# Substitutions in a minibinder against a Listeria DUF1033 protein

A loop tryptophan, flanked by other aromatic residues, marks this site on the DUF1033 family protein from Listeria innocua. Beside it lies an acidic stretch containing two cysteines.

Target sequence: MTKWNVYLTKGEYEPWWFFEEWETSIQADFTFSEKEAAFAKYQELAEGLLRNYPNHQTKKDCLLAAWNEEEVEYCEDCEDDIQTFHGLILFFNGEVYQPTSEEKETIFKNVLTFA

Starting 68-residue minibinder: SLLEQNPKLLHFARHQFVRLVREGLSEEEIIRAVAEALLRKIFGSPEETRLRAIRAAIDEAIARHRRQ

Folding the sequences together gives this model.
């Protein structure tokens, strides 16, 4: 069975940490059976994050973090301030999608930075 | 483990780990710094621990002198 998920996340960590219970950070789950639909939604949401937040970081495997430095709160457990991160994740069959070289250069080039 | 049995301590350690990774420290530096931060949180600062050890040594020396 083919399943694509595009997750929007919000929380204490960038979307690439995947600590236990990371799913509690999911704010939206867009589910598709078709790759092209998932890619289009991912690109739409990525462009929105880039437009709405001045700070961004990407990791390979289609992971994007965006944040506003003013979105900070004190964490008593941490004894420190924590930054709120807005994340975007692309899953294929329950795993982080790994784009092909062609996909990186064509579909994802304008929204992601690859190392 | 201590961290598995203490969710707040785990949250603290995880925060320290992530912060240090963001700061660009090496894996060895991160492990050492997180361990030190945990020891400070559980047992007080390393300076306080050192001072307590010095005090204990002095008390033992005094006690040994009094027994002579």
């Amino acid at each position: 069975m083919t399943k694509w998920n595009v997750y929007l996340t919000k929380g204490e960590y960038e979307p690439w940490w995947f600590f236990e219970e990371w799913e509690t950070s999911i704010q939206a789950d867009f589910t598709f059976s078709e790759k092209e639909a998932a890619f289009a939604k991912y690109q739409e949401l990525a462009e929105g994050l880039l437009r709405n937040y001045p700070n961004h970081q990407t990791k390979k495997d289609c992971l994007l973090a965006a944040w506003n430095e003013e979105e900070v709160e004190y964490c008593e457990d941490c004894e420190d301030d924590i930054q709120t991160f807005h994340g975007l994740i692309l899953f294929f069959n329950g795993e982080v999608y790994q784009p092909t070289s062609e996909e990186k250069e064509t579909i994802f080039k304008n929204v992601l930075t690859f190392a | 483990s201590l961290l598995e049995q203490n969710p707040k301590l785990l949250h603290f350690a995880r925060h320290q780990f992530v912060r240090l990774v963001r700061e660009g420290l090496s894996e060895e530096e991160i492990i050492r710094a997180v361990a030190e931060a945990l020891l400070r949180k559980i047992f007080g600062s390393p300076e306080e621990t050192r001072l307590r050890a010095i005090r204990a040594a002095i008390d033992e020396a005094i006690a040994r002198h009094r027994r002579q």

All structures and binding effects described here were computed, and none was measured.

At the start, the binder's first helix laid Phe17, Val18 and Val21 against that tryptophan, target Trp17, while binder His11 and His15 hydrogen-bonded to target carboxylates. Each variant was made by substituting residues in the best design so far and was compared with it.

1. F17Y/E48P/H65Y changed a phenylalanine resting on target Trp17 and two third-helix residues without steady target contacts. The predicted interaction was strengthened. Binder Tyr17 stayed on the tryptophan, Tyr65 reached target Phe18 and Phe19, and binder Arg14 and Arg19 gained salt bridges to target Glu21 and Asp80, respectively. The added aromatic packing plausibly helped, though no substitution was isolated. All three were carried forward.

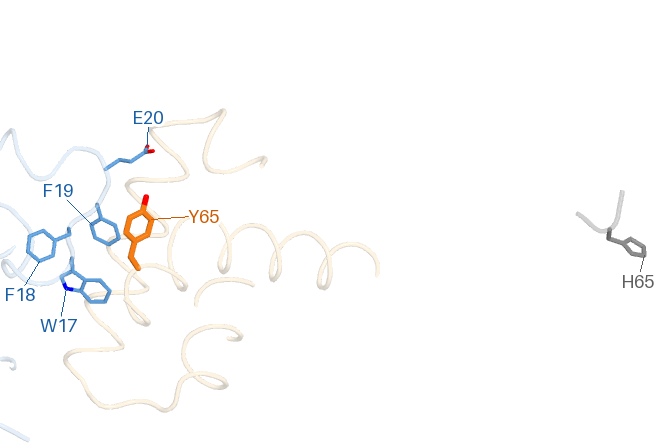
H65Y near target Phe18 and Phe19, with the old binder laid onto the new pose (old side chain gray, new orange, target residues blue). These views use one predicted model apiece and draw its polar contacts as dashes; a bond that most other predictions lack is treated as absent in the text.

2. K8E/F12Y altered first-helix residues lying against target Asp77 and Cys78, respectively. Modelled binding moved in neither direction appreciably, and the variant was not kept. Both contacts persisted, although binder Glu8 now sat near a like charge. The tyrosine probably preserved the ring's packing.

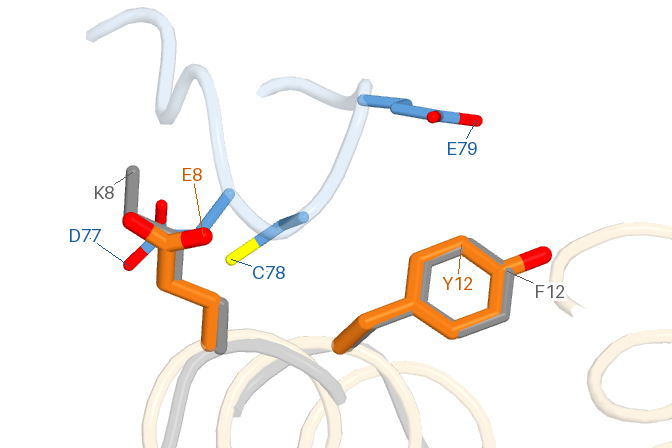
K8E and F12Y beside target Asp77, Cys78 and Glu79.

3. F12M/V18A/K41A replaced the ring on target Cys78, a valine among target Tyr13, Trp17 and Phe19, and a second-helix lysine paired with target Glu79. Predicted affinity fell sharply. Binder Met12 still touched the cysteine, but Ala18 no longer reached target Phe19 and the salt bridge disappeared. Lost packing and charge pairing may both have mattered.

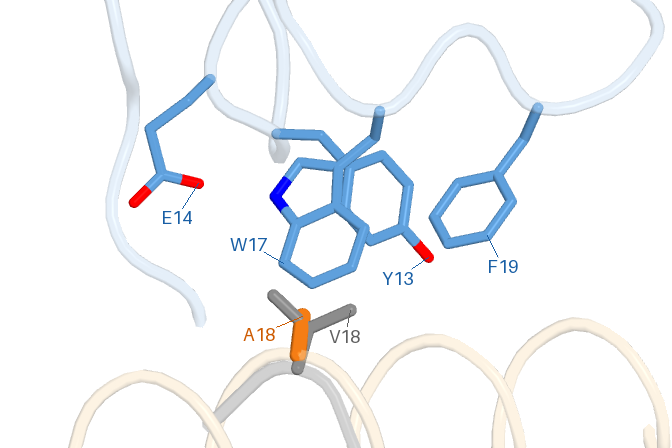
V18A among target Tyr13, Trp17 and Phe19.

4. I62W/Q68S changed a third-helix residue grazing target Phe19 and the terminal residue, which grazed target Trp17 and Phe18. By the model's reckoning, this was a weaker binder than the best design so far. Both new side chains remained marginal and explain little, though binder Arg19 lost its salt bridge.

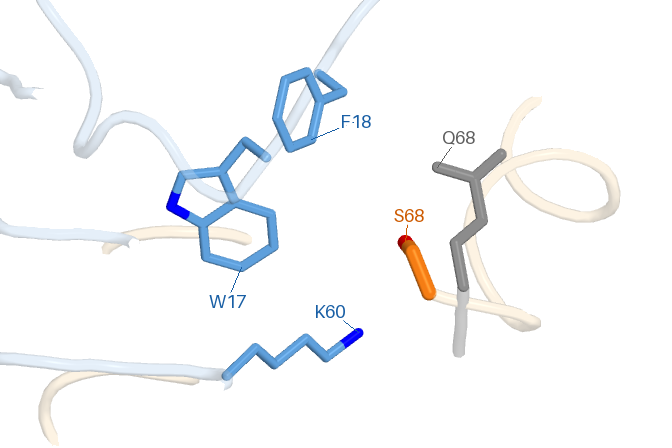
Q68S near target Trp17, Phe18 and Lys60.

5. R14M/R66K removed two arginines: the first lay on target Tyr13 and Phe19 and paired with Glu21, and the second touched target Trp17. This left the binder weaker in prediction. Binder Met14 retained only target Phe19, and Lys66 made glancing contacts. Methionine can mimic arginine's aliphatic stem but lacks its charge, a likely part of the cost.

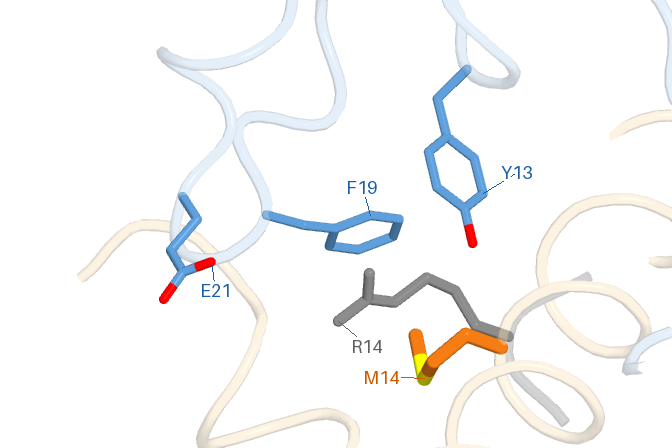
R14M beside target Tyr13, Phe19 and Glu21.

6. Y17F/R19L/Y65Q altered the ring on target Trp17, the salt bridge to target Asp80 and the ring on target Phe18 and Phe19. The computed interaction was weakened. Binder Phe17 kept its packing, but Leu19 could not pair with the aspartate. Binder Gln65 traded target Phe18 for a hydrogen bond to the Trp17 backbone, apparently too little compensation.

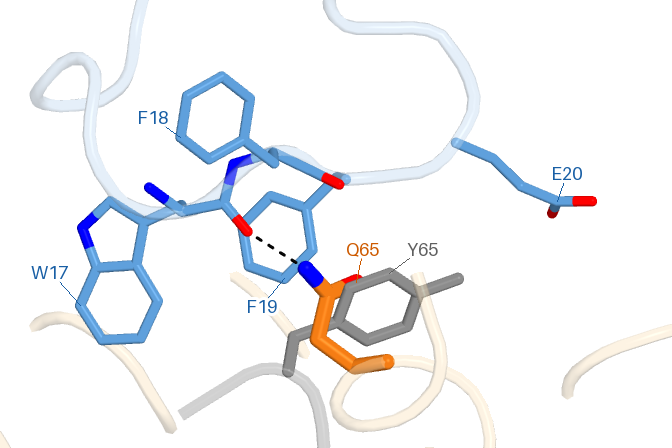
Y65Q near target Trp17, Phe18 and Phe19.

7. F12A/R19K/K41Y changed the binder's partners for target Cys78, Asp80 and Glu79, respectively. Predicted binding moved steeply downward. No reliable bound arrangement emerged, so new contacts could not be read. Disturbing three contacts along the acidic stretch together may have been too much.

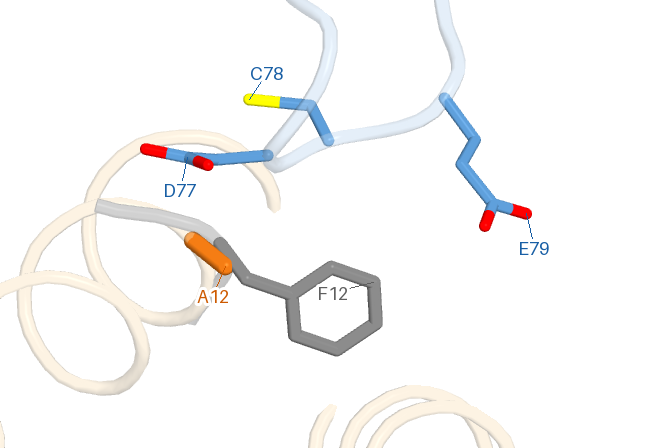
F12A with target Asp77, Cys78 and Glu79.

8. R14Y/R66Q replaced the arginine spanning target Tyr13, Phe19 and Glu21 and the one on target Trp17. Predicted affinity went down. Binder Tyr14 kept both aromatic contacts without the salt bridge, while Gln66 only brushed the loop. Packing alone seemed insufficient at binder position 14, although the second substitution clouded that reading.

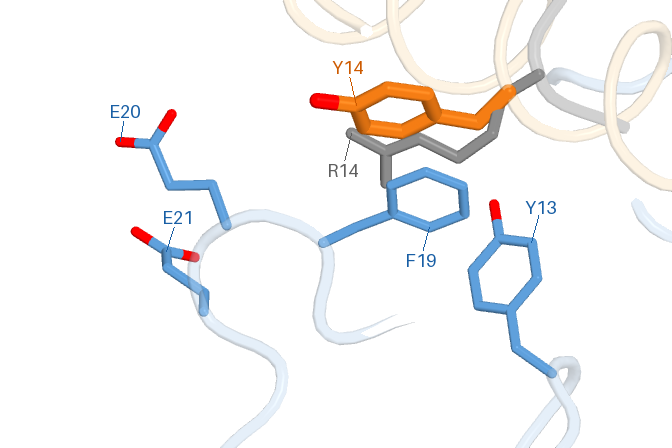
R14Y beside target Tyr13, Phe19 and Glu21.

9. K8Y/R14L exchanged the lysine on target Asp77 and the arginine paired with target Glu21. The model judged this a weaker binder than the best design so far. Binder Tyr8 held the aspartate contact, whereas Leu14 touched only target Phe19. With binder Arg66 retained this time, the case for Arg14 grew.

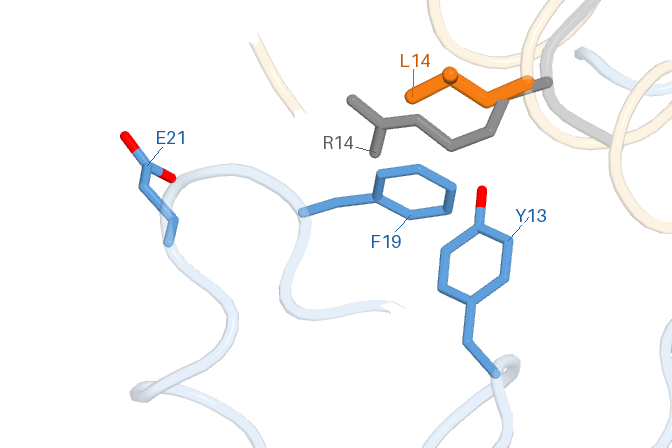
R14L beside target Tyr13, Phe19 and Glu21.

10. V18P/I42D/S45T changed the valine in the target's aromatic cluster, plus second-helix and loop residues lacking steady contacts. It left a much weaker predicted binder. Binder Pro18 lost target Tyr13, and binder Arg14 lost its salt bridge. Proline probably strained the first helix, and aspartate in place of isoleucine may have unsettled the fold.

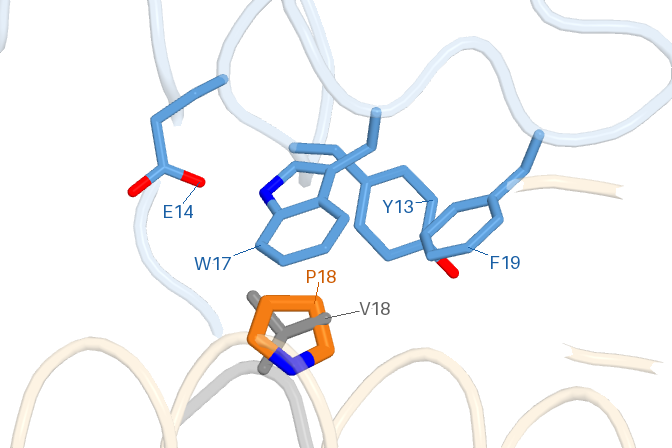
V18P among target Tyr13, Trp17 and Phe19.

11. K41F/I42D/Y65L replaced the lysine paired with target Glu79, its noncontacting neighbor, and the tyrosine on target Phe18 and Phe19. The modelled interaction was greatly weakened. Binder Phe41 met the glutamate without a complementary charge, and Leu65 kept only target Phe19. These losses could have combined with a folding penalty from binder Asp42.

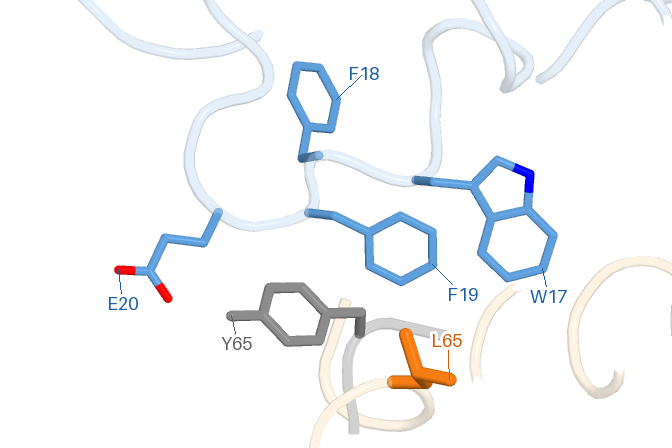
Y65L near target Trp17, Phe18 and Phe19.

12. F12V/H15I/R66I altered the ring on target Cys78, the histidine hydrogen-bonded to target Asp80, and the arginine on target Trp17. The direction of computed binding was downward. Binder Val12 shifted to target Asp77, and binder Ile66 to target Phe19. Binder Ile15 still packed broadly but could not make the hydrogen bond, and new bonds elsewhere apparently did not offset the losses.

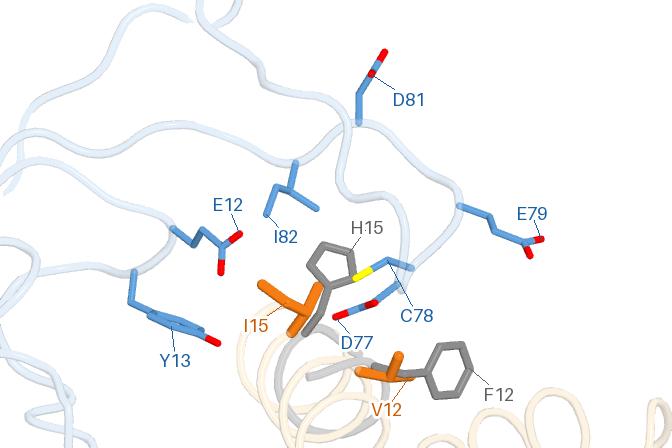
H15I and F12V near target Tyr13, Asp77, Cys78 and Ile82.

13. F43E/Y65L changed a second-helix phenylalanine with no steady target contact and the tyrosine on target Phe18 and Phe19. Predicted affinity dropped. Binder Leu65 made no lasting contact here, and Arg66 left target Trp17. The third helix seemed to have loosened its hold, perhaps partly because the new glutamate disturbed internal packing.

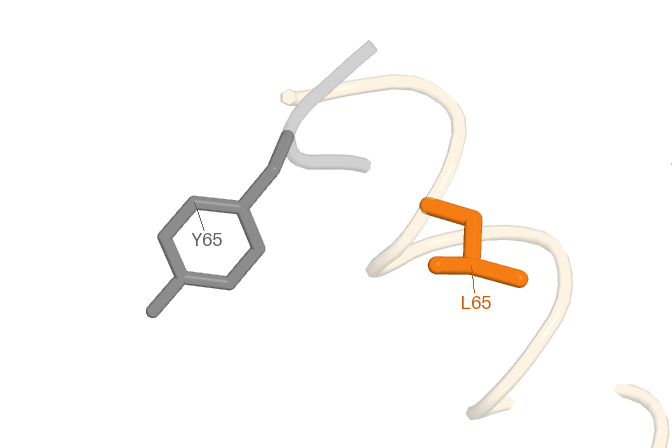
Y65L with the old binder laid onto the new pose and no target residue near enough to draw.

14. H11Y/R66T replaced a histidine hydrogen-bonded to target Glu12 and Asp77, and the arginine on target Trp17. By the model's estimate, it bound more weakly than the best design so far. Binder Tyr11 preserved the packing but bonded only to the glutamate, and Thr66 had no steady contact. Either loss could have been responsible.

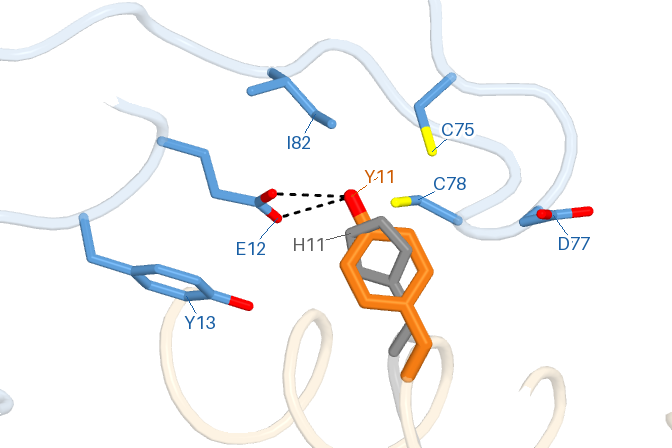
H11Y among target Glu12, Cys75, Asp77 and Cys78.

15. F12I/Y17V/R22I removed the rings on target Cys78 and Trp17, and an arginine engaging target Glu14, Phe85 and the Glu12 backbone. The binder was left far weaker in prediction. Its Ile12 moved to target Asp77, its Val17 lost contact, and its Ile22 scarcely reached target Glu14. These short, branched side chains probably lacked reach and, at position 22, the needed charge.

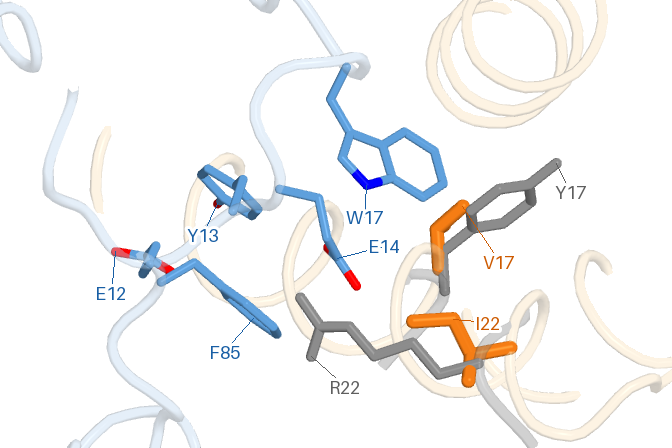
R22I and Y17V near target Glu12, Glu14, Trp17 and Phe85.

16. Q16R/E47N changed a first-helix glutamine grazing target Cys78 and a loop glutamate without steady contacts. The predicted interaction was strengthened. Binder Arg16 hydrogen-bonded to the backbone of target Cys78, while binder Asn47 stayed off the interface. Both the new bond and a more positive net charge plausibly suited this acidic site. Both substitutions were carried forward.

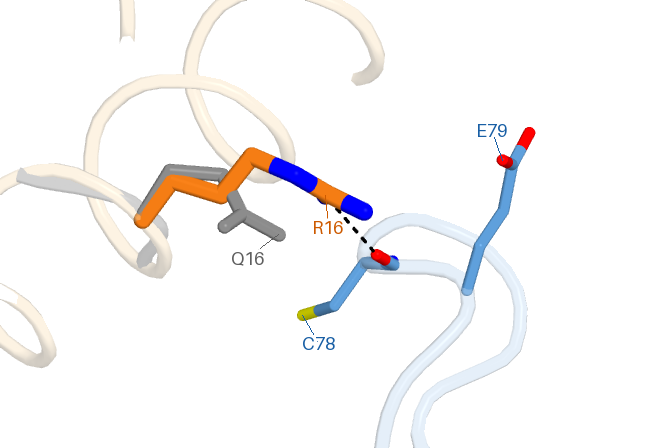
Q16R beside target Cys78 and Glu79.

17. F12M/R16N/Y65N replaced the ring now touching target Cys78 and Glu79, the arginine bonded to that cysteine's backbone, and the tyrosine on target Phe18 and Phe19. Modelled binding turned sharply downward. Binder Met12 kept only the cysteine, Asn16 lost contact, and Asn65 kept only target Phe19. Thinning both sides of the interface together likely explained the fall.

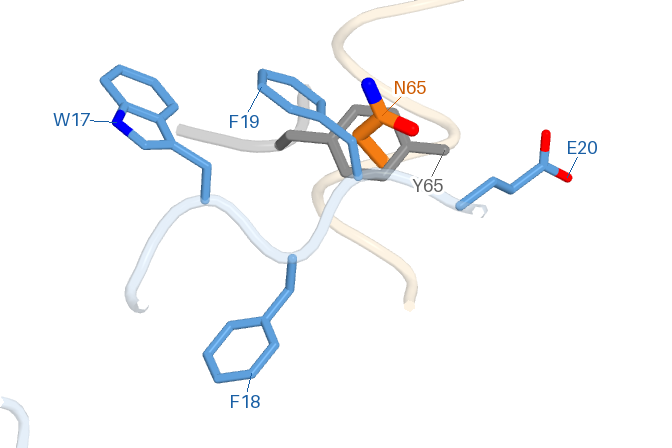
Y65N near target Trp17, Phe18 and Phe19.

18. F12W/R22K/R66L altered the ring on target Cys78 and Glu79, the arginine engaging target Glu12, Glu14 and Phe85, and the arginine on target Trp17. Predicted affinity fell steeply. Binder Trp12 gained a hydrogen bond to target Glu79, but binder Lys22 retained only the salt bridge and Leu66 merely skimmed target Phe19. The larger ring apparently could not repay the arginines' lost contacts, and may itself have shifted the binder.

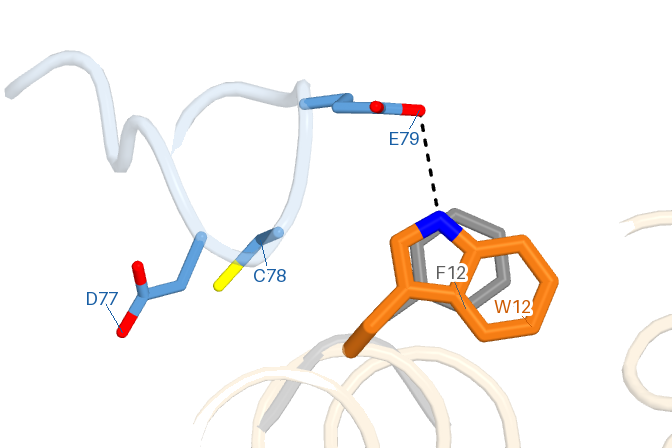
F12W beside target Asp77, Cys78 and Glu79.

The best design overall was variant 16, carrying Q16R/F17Y/E47N/E48P/H65Y. It was predicted to bind far better than the start, with a confidently modelled interface.

Final sequence: SLLEQNPKLLHFARHRYVRLVREGLSEEEIIRAVAEALLRKIFGSPNPTRLRAIRAAIDEAIARYRRQ

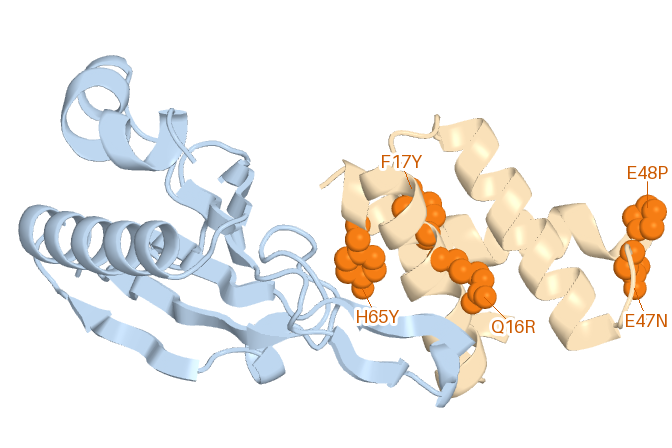
The final complex, with the target pale blue, the binder pale orange and side chains that differ from the start as orange spheres.

The predictions favor a binder that covers the target's aromatic loop and supplies positive charges and hydrogen-bond donors to the surrounding acids. On the aromatic side, they favor binder Tyr17 (or a similar ring), Val18, Val21 and Arg66 around target Trp17, with binder Tyr65 on target Phe18 and Phe19. Binder Arg14 suits both chemistries, lying on aromatic rings while pairing with target Glu21.

On the acidic side, they favor histidines at binder positions 11 and 15, arginines at 16, 19 and 22, and lysine at 41, with phenylalanine or tyrosine at 12 against target Cys78. They disfavor removing salt bridges, shrinking the packing residues, putting proline within the first helix, and placing acids at the binder's hydrophobic positions 42 and 43. Because every variant combined substitutions, each single-position preference remains an inference.